The only tryptophan in this target stands near the end of its chain, on a helix whose exposed face is crowded with aromatic and other nonpolar side chains. The target is an ArnR1-like winged helix-turn-helix domain-containing protein from Archaea, a member of a fold family best known for binding DNA, and the stretch used here may be one domain of a longer protein. The binder is a 93-residue minibinder.

Target sequence: MVRKDYRSHVGVILRILEVIASQNSTGVTKIIRDANLAYNRAKTYLNRLEQRGYIERIEQGRSKPYRLTEKGREFLKVLRWAEGFFDSLGFPL
Starting binder sequence: HVSKKIRKEEELFVKFVIILLREYADFSEEEIEEVVKKLREEWKKNKEELSSEEYERRFRNQFRNFLPSMIALTEFFTGDEALLKELREALNN

Predicted structure:
């Protein structure tokens, strides 16, 4: 999703999964910073992604970072396909 | 000139695009109209360049390749059970 006045749900989910995929595991603070999200919005998306099995929390001391599941990696491919498809029509998400 | 089956698949893809963009990509109705227009122009160009049989084979192959992604996006972003039913039925045909 290309940024504008405010990002869509699709664009935000894509950015979150990209940030998580860029490392083996990613904490909430880094996700919020790198995806440029308000904390409450980020938590809403992360809870939905976790509930549906796209991401999982790792028990790592007091830090509980996220990583992509296999389902999450496949969904990232789906989101990138959507991004590319609409971008090719001249309408970046 | 395309078959009834292909026309139904074209319209199902358009329906998916409208719902995704309106509800989860934050597109205005004017932007959605432009996307749909571009998509139909692309299909019209293909119909002019290919025989009916070649257009239908190419469109159906692409549509079927897209269906799993369309289902995944619809499951995650929308609670539109009717659209999900249509997409899943199309996958089985």
């Amino acid at each position: 999703m290309v940024r504008k006045d405010y990002r869509s749900h699709v664009g935000v989910i894509l950015r979150i999964l990209e940030v998580i995929a860029s490392q083996n595991s990613t904490g909430v603070t880094k996700i919020i910073r790198d995806a440029n999200l308000a904390y409450n919005r980020a938590k809403t998306y992360l809870n939905r992604l976790e509930q549906r099995g796209y991401i999982e929390r790792i028990e790592q001391g007091r830090s509980k970072p996220y990583r992509l599941t296999e389902k999450g990696r496949e969904f990232l491919k789906v989101l990138r396909w959507a991004e590319g498809f609409f971008d090719s029509l001249g309408f970046p998400l | 000139h395309v078959s009834k089956k292909i026309r139904k698949e074209e319209e199902l893809f358009v329906k998916f695009v409208i719902i995704l963009l309106r509800e989860y990509a934050d597109f205005s109705e004017e932007e959605i109209e432009e996307v749909v227009k571009k998509l139909r122009e692309e299909w019209k160009k293909n119909k002019e360049e290919l025989s009916s049989e070649e257009y239908e084979r190419r469109f159906r192959n692409q549509f079927r390749n897209f269906l799993p992604s369309m289902i995944a996006l619809t499951e995650f972003f929308t609670g539109d059970e009717a659209l999900l039913k249509e997409l899943r039925e199309a996958l089985n045909n």

The tryptophan is W81. Around it on the target lie F75, V78, A82, F85, F86 and L89, followed by a loop carrying F91, P92 and L93. H9, V10 and I13 add a second helical patch, and Y45, R48, L49, R52 and Y54 border the site with a mixture of ring, charge and hydrocarbon. The starting binder met this surface with three helices. On helix 1, F13 lay against F85, while V17, L20 and L21 lay against F86. On helix 2, E34, V35 and K38 met F91. On helix 3, F66, S69, A72, L73, F76 and F77 covered much of the rest. Every structure and every verdict on binding below was computed from predicted models; nothing was measured in a laboratory. Each round tested its replacements on the baseline, meaning the best design so far.

The first round made two replacements together, Y24L and F76I. The binder's Y24, on helix 1, touched H9 and shared backbone-to-backbone hydrogen bonds with H9 and V10. F76, on helix 3, lay against I13, R48, L49, R52, Y54 and F75, and its backbone bonded to R48 and R52. The interface with the target after Y24L and F76I was predicted to be much less stable, so the baseline stayed. L24 touched only V10, and I76 kept only Y54 and F75. The loss of two aromatic rings may have contributed, but the pair cannot be separated here.

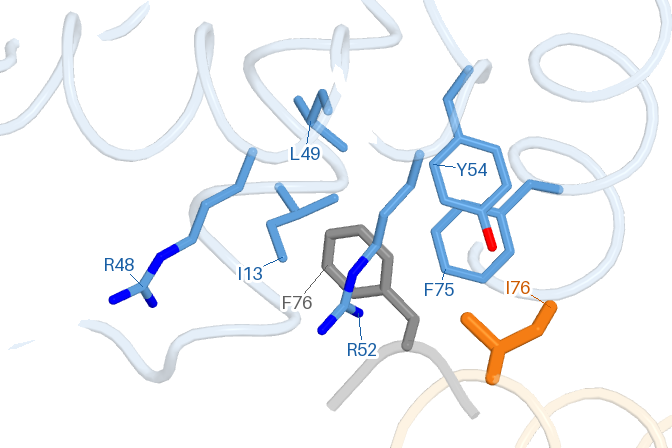
Close-up of F76I near I13, R48, L49, R52, Y54 and F75 of the target, with the old side chain gray, the new one orange and the target's residues blue. Here and below, any dashes link polar atoms that lie close in one sampled model; a bond that most other predictions lack is treated as absent in the text.

The second round took position 24 alone, with Y24F. The tyrosine's contacts were those just described, with H9 and V10. The Y24F variant's affinity for the target was estimated to be close to that of the baseline, which was retained. F24 kept the backbone hydrogen bonds to H9 and V10, though its side chain no longer rested on H9. The tyrosine's hydroxyl therefore seems dispensable.

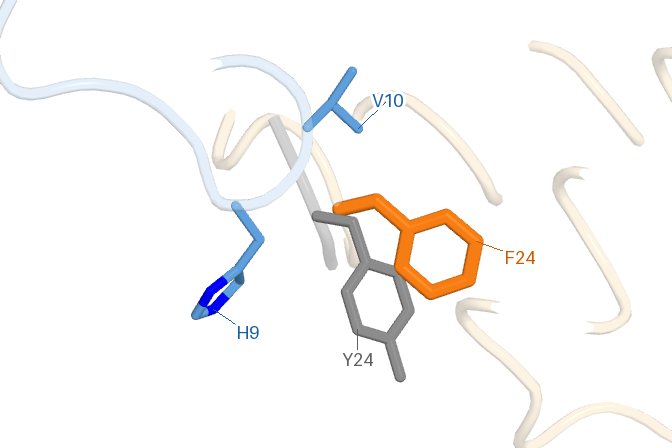
Close-up of Y24F beside H9 and V10 of the target.

The third round tried K38F on helix 2, where the lysine lay along the target's F91. K38F was expected to leave binding about as it was, and it was not carried forward. F38 touched L89 as well as F91, and the binder's F66 gained contact with F85. The lysine's long hydrocarbon chain may already have served this nonpolar spot well enough.

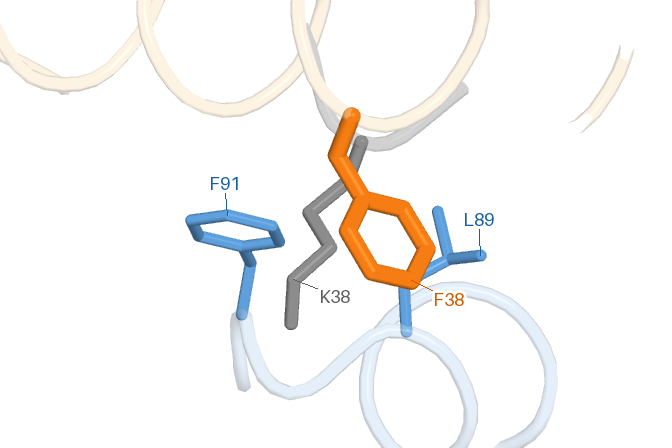
Close-up of K38F beside L89 and F91 of the target.

The fourth round returned to position 76 with F76D. The phenylalanine there still touched I13, R48, L49, R52, Y54 and F75, with its backbone bonded to R48 and R52. Affinity of the binder for the target following F76D, with the baseline as reference, was predicted to fall sharply, and the replacement was dropped. The model did not settle on a reliable placement for this variant, so no new contacts can be described. A small, charged side chain probably could not replace a large nonpolar one here, even with arginines nearby.

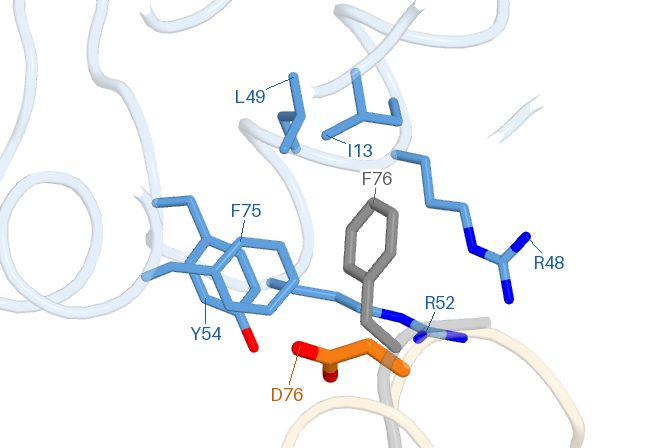
Close-up of F76D, laid onto the earlier design's pose, near I13, R48, L49, R52, Y54 and F75 of the target.

The fifth round combined L20N on helix 1 with L39D on helix 2. L20 lay against the target's F86, and L39 made only a marginal contact with F85. The variant carrying L20N and L39D was predicted to lose much of its affinity, and the baseline stood. Neither new side chain held a steady contact with the target, and the neighboring V17 also let go of F86. Polar groups suit such a nonpolar surface poorly, though the pair leaves each replacement's share unknown.

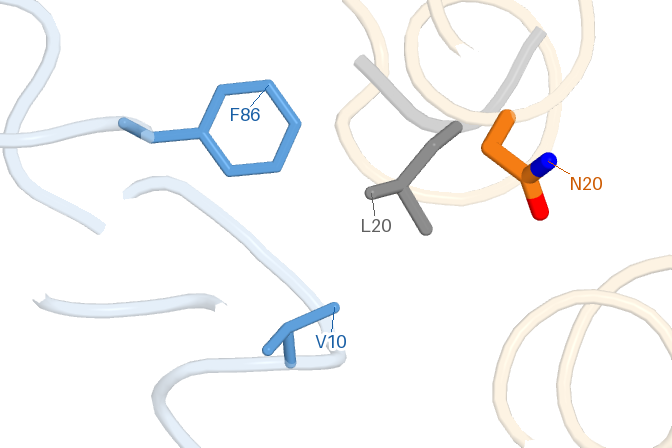
Close-up of L20N near V10 and F86 of the target.

The sixth round made A25M, at the end of helix 1, where the alanine only grazed S8 and L93. A25M was likely a setback, of moderate size by the prediction, and was set aside. M25 reached S8, V10 and L93, and the side chain of K38 gained a hydrogen bond to the backbone of L89, yet F27 lost its contact with L93. The bulkier methionine may have displaced F27, a reminder that more contacts need not mean better binding.

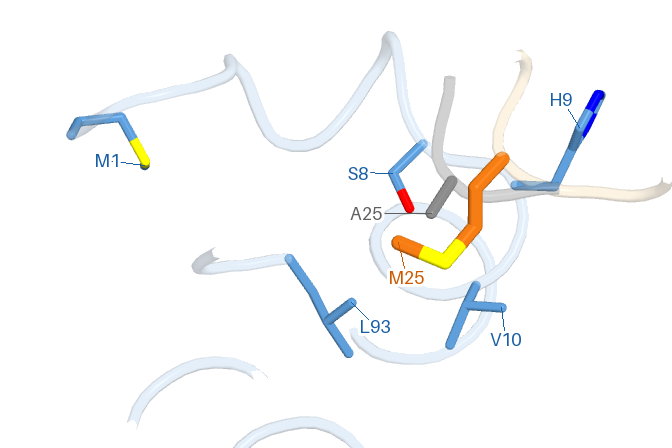
Close-up of A25M near M1, S8, H9, V10 and L93 of the target.

The seventh round tested L20K, again at the helix 1 position facing F86. The interface with the target after L20K was predicted to be far less stable, and the leucine was kept. As with F76D, the modelled complex was too uncertain for its contacts to be read. A plausible reason is that a positive charge was poorly accommodated among nonpolar neighbors.

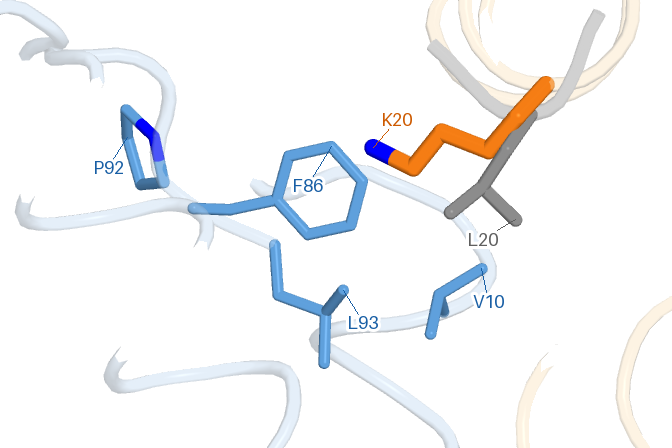
Close-up of L20K near V10, F86, P92 and L93 of the target.

The eighth round paired D26N, in the loop after helix 1, with Q62D on helix 3. D26 rested on the target's S8, while Q62 had no steady contact. The affinity of the variant with D26N and Q62D was estimated to be higher than that of the baseline, and it became the new baseline. N26 now brushed Y6, and D62 still had no steady contact. The contacts do not explain the gain, and neither replacement can be credited alone.

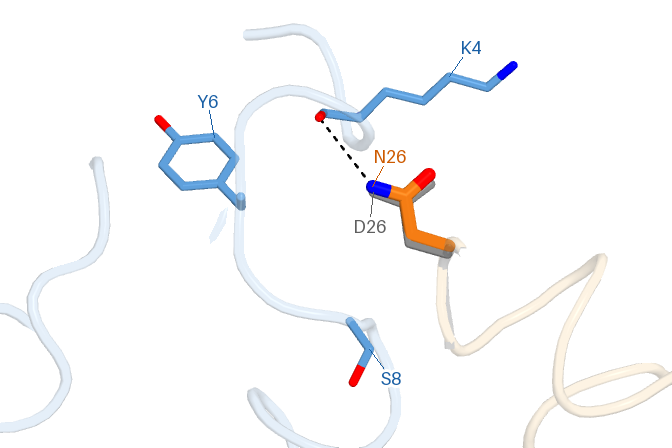
Close-up of D26N near K4, Y6 and S8 of the target.

The ninth round placed a larger nonpolar side chain at position 20, with L20F. The leucine touched F86 alone. L20F was expected to leave binding roughly unchanged, so the baseline kept its leucine. F20 spread over V10, F86 and L93, but A72 lost F75 and F76 lost R48. The wider reach of the ring may have been offset by those losses on helix 3.

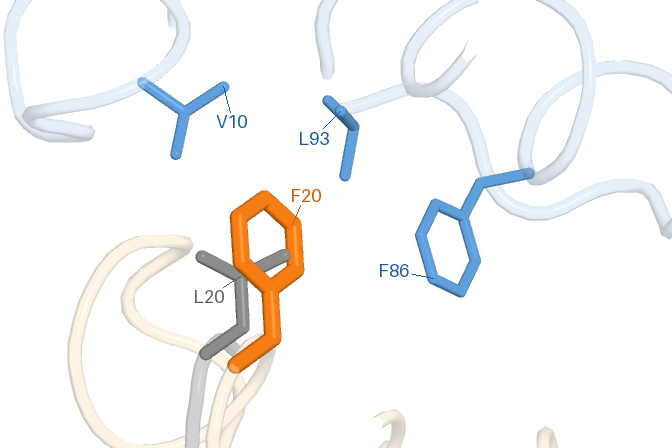
Close-up of L20F near V10, F86 and L93 of the target.

The tenth round joined L20Y to N26D, the latter restoring the starting residue in the loop. L20 touched F86, and N26 only skimmed Y6. Affinity of the binder for the target following L20Y and N26D, with the baseline as reference, was predicted to decrease, and neither was kept. Y20 met V10, A82 and F86, and D26 met Y6 and S8, while A72 lost V78 and L73 lost W81. Those losses may have mattered, but the two replacements cannot be told apart.

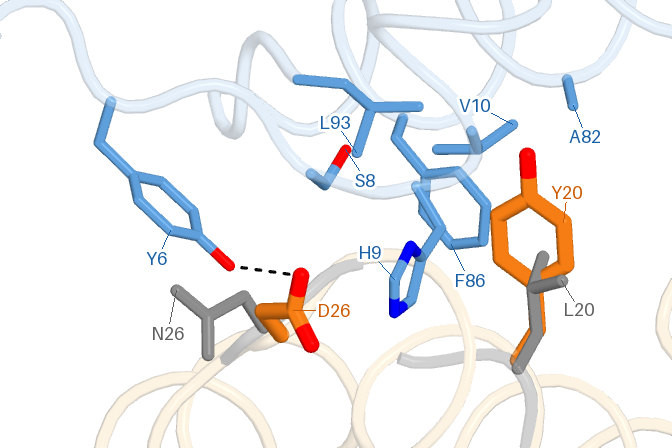
Close-up of N26D and L20Y near Y6, S8, H9, V10, A82, F86 and L93 of the target.

The eleventh round combined L20F with E34D on helix 2. L20 touched F86, and E34 lay against F91. The variant with L20F and E34D was predicted to keep its affinity, without a clear gain, and the baseline remained. F20 again covered V10, F86 and L93, and D34 still touched F91. Since L20F alone had given a similar result, shortening the acid at position 34 appears to have mattered little; both side chains carry the same charge.

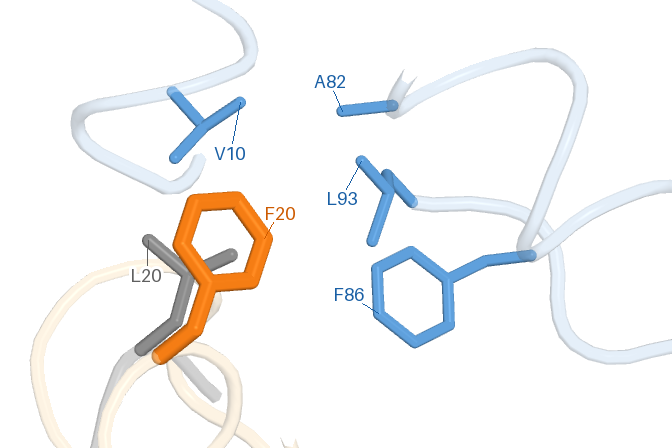
Close-up of L20F near V10, A82, F86 and L93 of the target.

The twelfth round made A72P on helix 3, where the alanine lay against F75 and V78. A72P was likely an improvement, and the proline was carried forward. P72 kept F75 and exchanged V78 for Y54. Around it, N65 gained W81, F66 gained F86 and L73 gained V10, while S69 lost W81 and L73 lost both V78 and W81. Proline's larger nonpolar surface may have suited the rings of F75 and Y54.

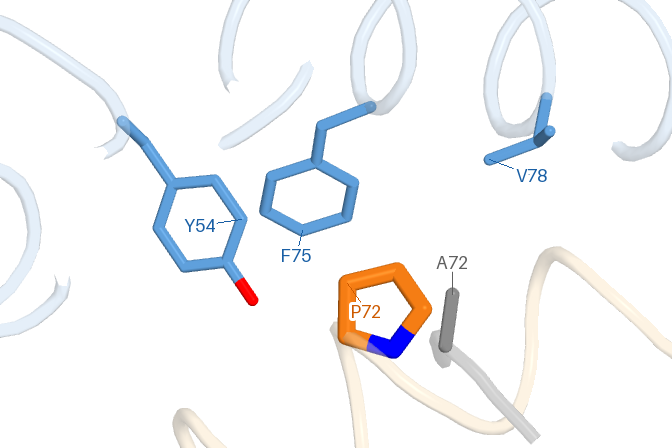
Close-up of A72P near Y54, F75 and V78 of the target.

The thirteenth round tried F77V, also on helix 3. In the current baseline, F77 touched H9 and I13. The interface with the target after F77V was predicted to be more stable, and valine joined the baseline. V77 kept H9 but gave up I13. The contacts therefore do not account for the gain; they show only that this position could do without a large ring.

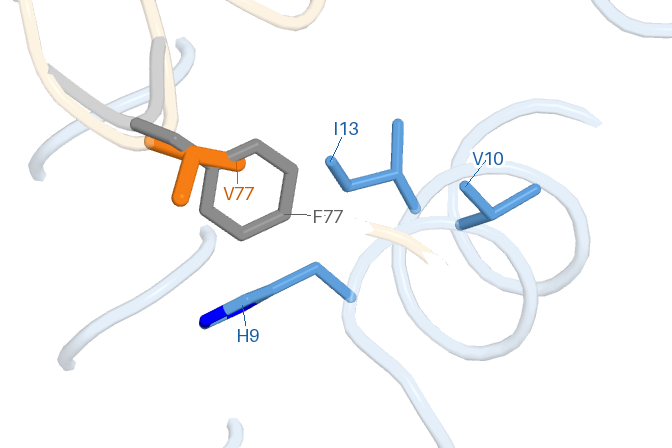
Close-up of F77V near H9, V10 and I13 of the target.

The fourteenth round tested P72A, which put alanine back at position 72. P72 was touching Y54 and F75. The P72A variant's affinity for the target was estimated to be much lower than that of the baseline, so the proline stayed. A72 held only F75. D62 lost F85, N65 lost W81 and F66 lost F86, although Y24 regained H9, S69 regained W81 and L73 regained V78. The smaller nonpolar surface of alanine may be part of the reason, in keeping with the twelfth round.

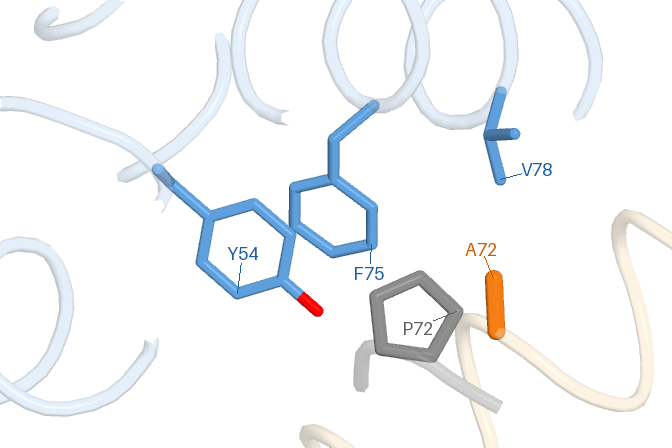
Close-up of P72A near Y54, F75 and V78 of the target.

The fifteenth round made Y24M on helix 1, where the tyrosine's backbone was paired with that of H9 and V10. Y24M was expected to weaken binding greatly, and it was rejected. M24 kept those hydrogen bonds and its backbone added one to S8. E31 gained M1, L39 gained F85 and D62 gained W81, while P68 lost V78. The contacts do not explain so large a drop; lost aromaticity is one possibility, since phenylalanine had been tolerated here.

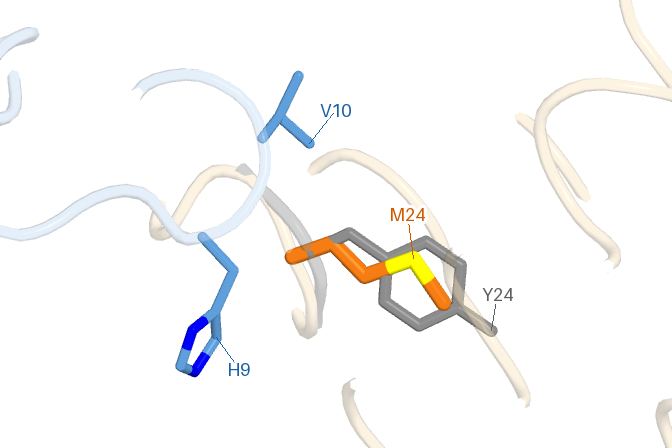
Close-up of Y24M beside H9 and V10 of the target.

The sixteenth round tried L20F once more, now with P72 and V77 in place. L20 still touched F86 alone. Affinity of the binder for the target following L20F, with the baseline as reference, was predicted to increase, and F20 was adopted. It reached V10, A82, F86 and L93; D62 gained W81, while F66 lost it. The broad nonpolar contact probably helped, and the altered surroundings may be why the same replacement had been neutral before.

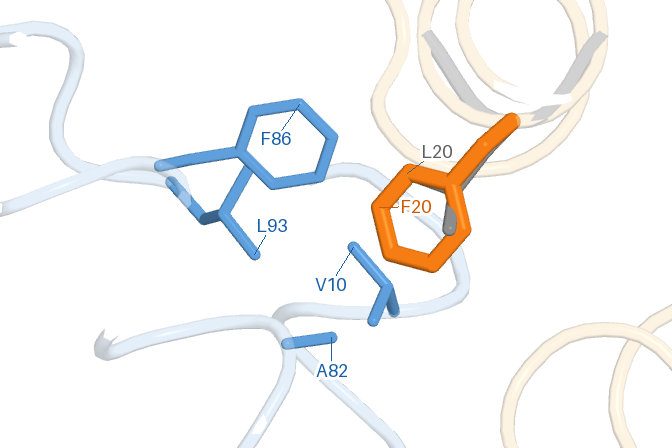
Close-up of L20F near V10, A82, F86 and L93 of the target.

The seventeenth round made D62Q on helix 3, where the aspartate touched W81 and F85. The D62Q variant of the binder was predicted to keep its affinity, and the aspartate was retained. Q62 held F85 but not W81, while L39 gained F85 and L89, and F66 gained F85. The negative charge at position 62 thus seems not to be essential in this setting.

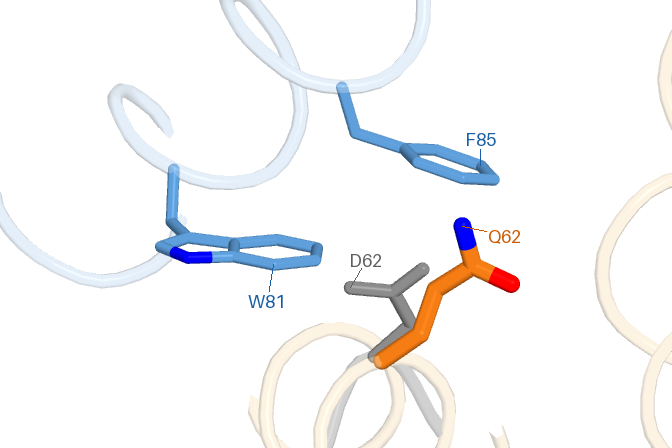
Close-up of D62Q near W81 and F85 of the target.

The best design overall was the one adopted in the sixteenth round, carrying L20F, D26N, Q62D, A72P and F77V. It was predicted to bind far better than the starting design, through a confidently modelled interface.

Final binder sequence: HVSKKIRKEEELFVKFVIIFLREYANFSEEEIEEVVKKLREEWKKNKEELSSEEYERRFRNDFRNFLPSMIPLTEFVTGDEALLKELREALNN

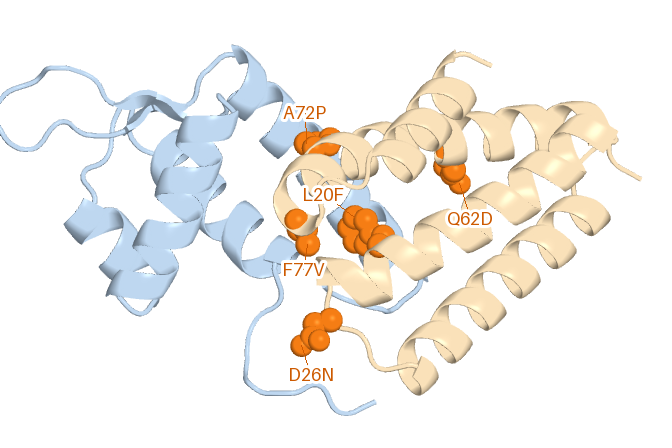
The whole final complex, with the target pale blue, the binder pale orange and the side chains that differ from the start shown as orange spheres.

What this target wanted, as far as the predictions can say, was a binder with nonpolar side chains set against its aromatic surface. Position 20 showed this most clearly: phenylalanine was favored in the final setting, leucine was serviceable, and lysine was strongly disfavored. Asparagine and tyrosine appeared there only in losing pairs, so their own effects remain uncertain. Position 76 favored phenylalanine, which in the final model met I13, Y45, R48 and L49; aspartate was strongly disfavored, and isoleucine was tested only alongside Y24L. Position 72 favored proline over alanine in both directions of exchange, against Y54 and F75.

Position 24 favored an aromatic residue, tyrosine or phenylalanine, over methionine. Position 25 favored small alanine over methionine, and position 77 favored valine over phenylalanine, so filling every space with bulk is poor advice. Positions 34, 38 and 62 were more forgiving: an acid of either length, lysine or phenylalanine, and aspartate or glutamine, respectively, gave similar predictions. The benefit of D26N with Q62D belongs to the pair.

Other contacts in the final model, including F13 on F85, L21 on F86, F27 on R3, F91 and L93, and the salt bridge from E31 to R3, are sensible to preserve, but none was tested by replacement. The predictions favor keeping the nonpolar core, keeping charge away from positions 20 and 76, and retesting a neutral replacement once its surroundings have changed.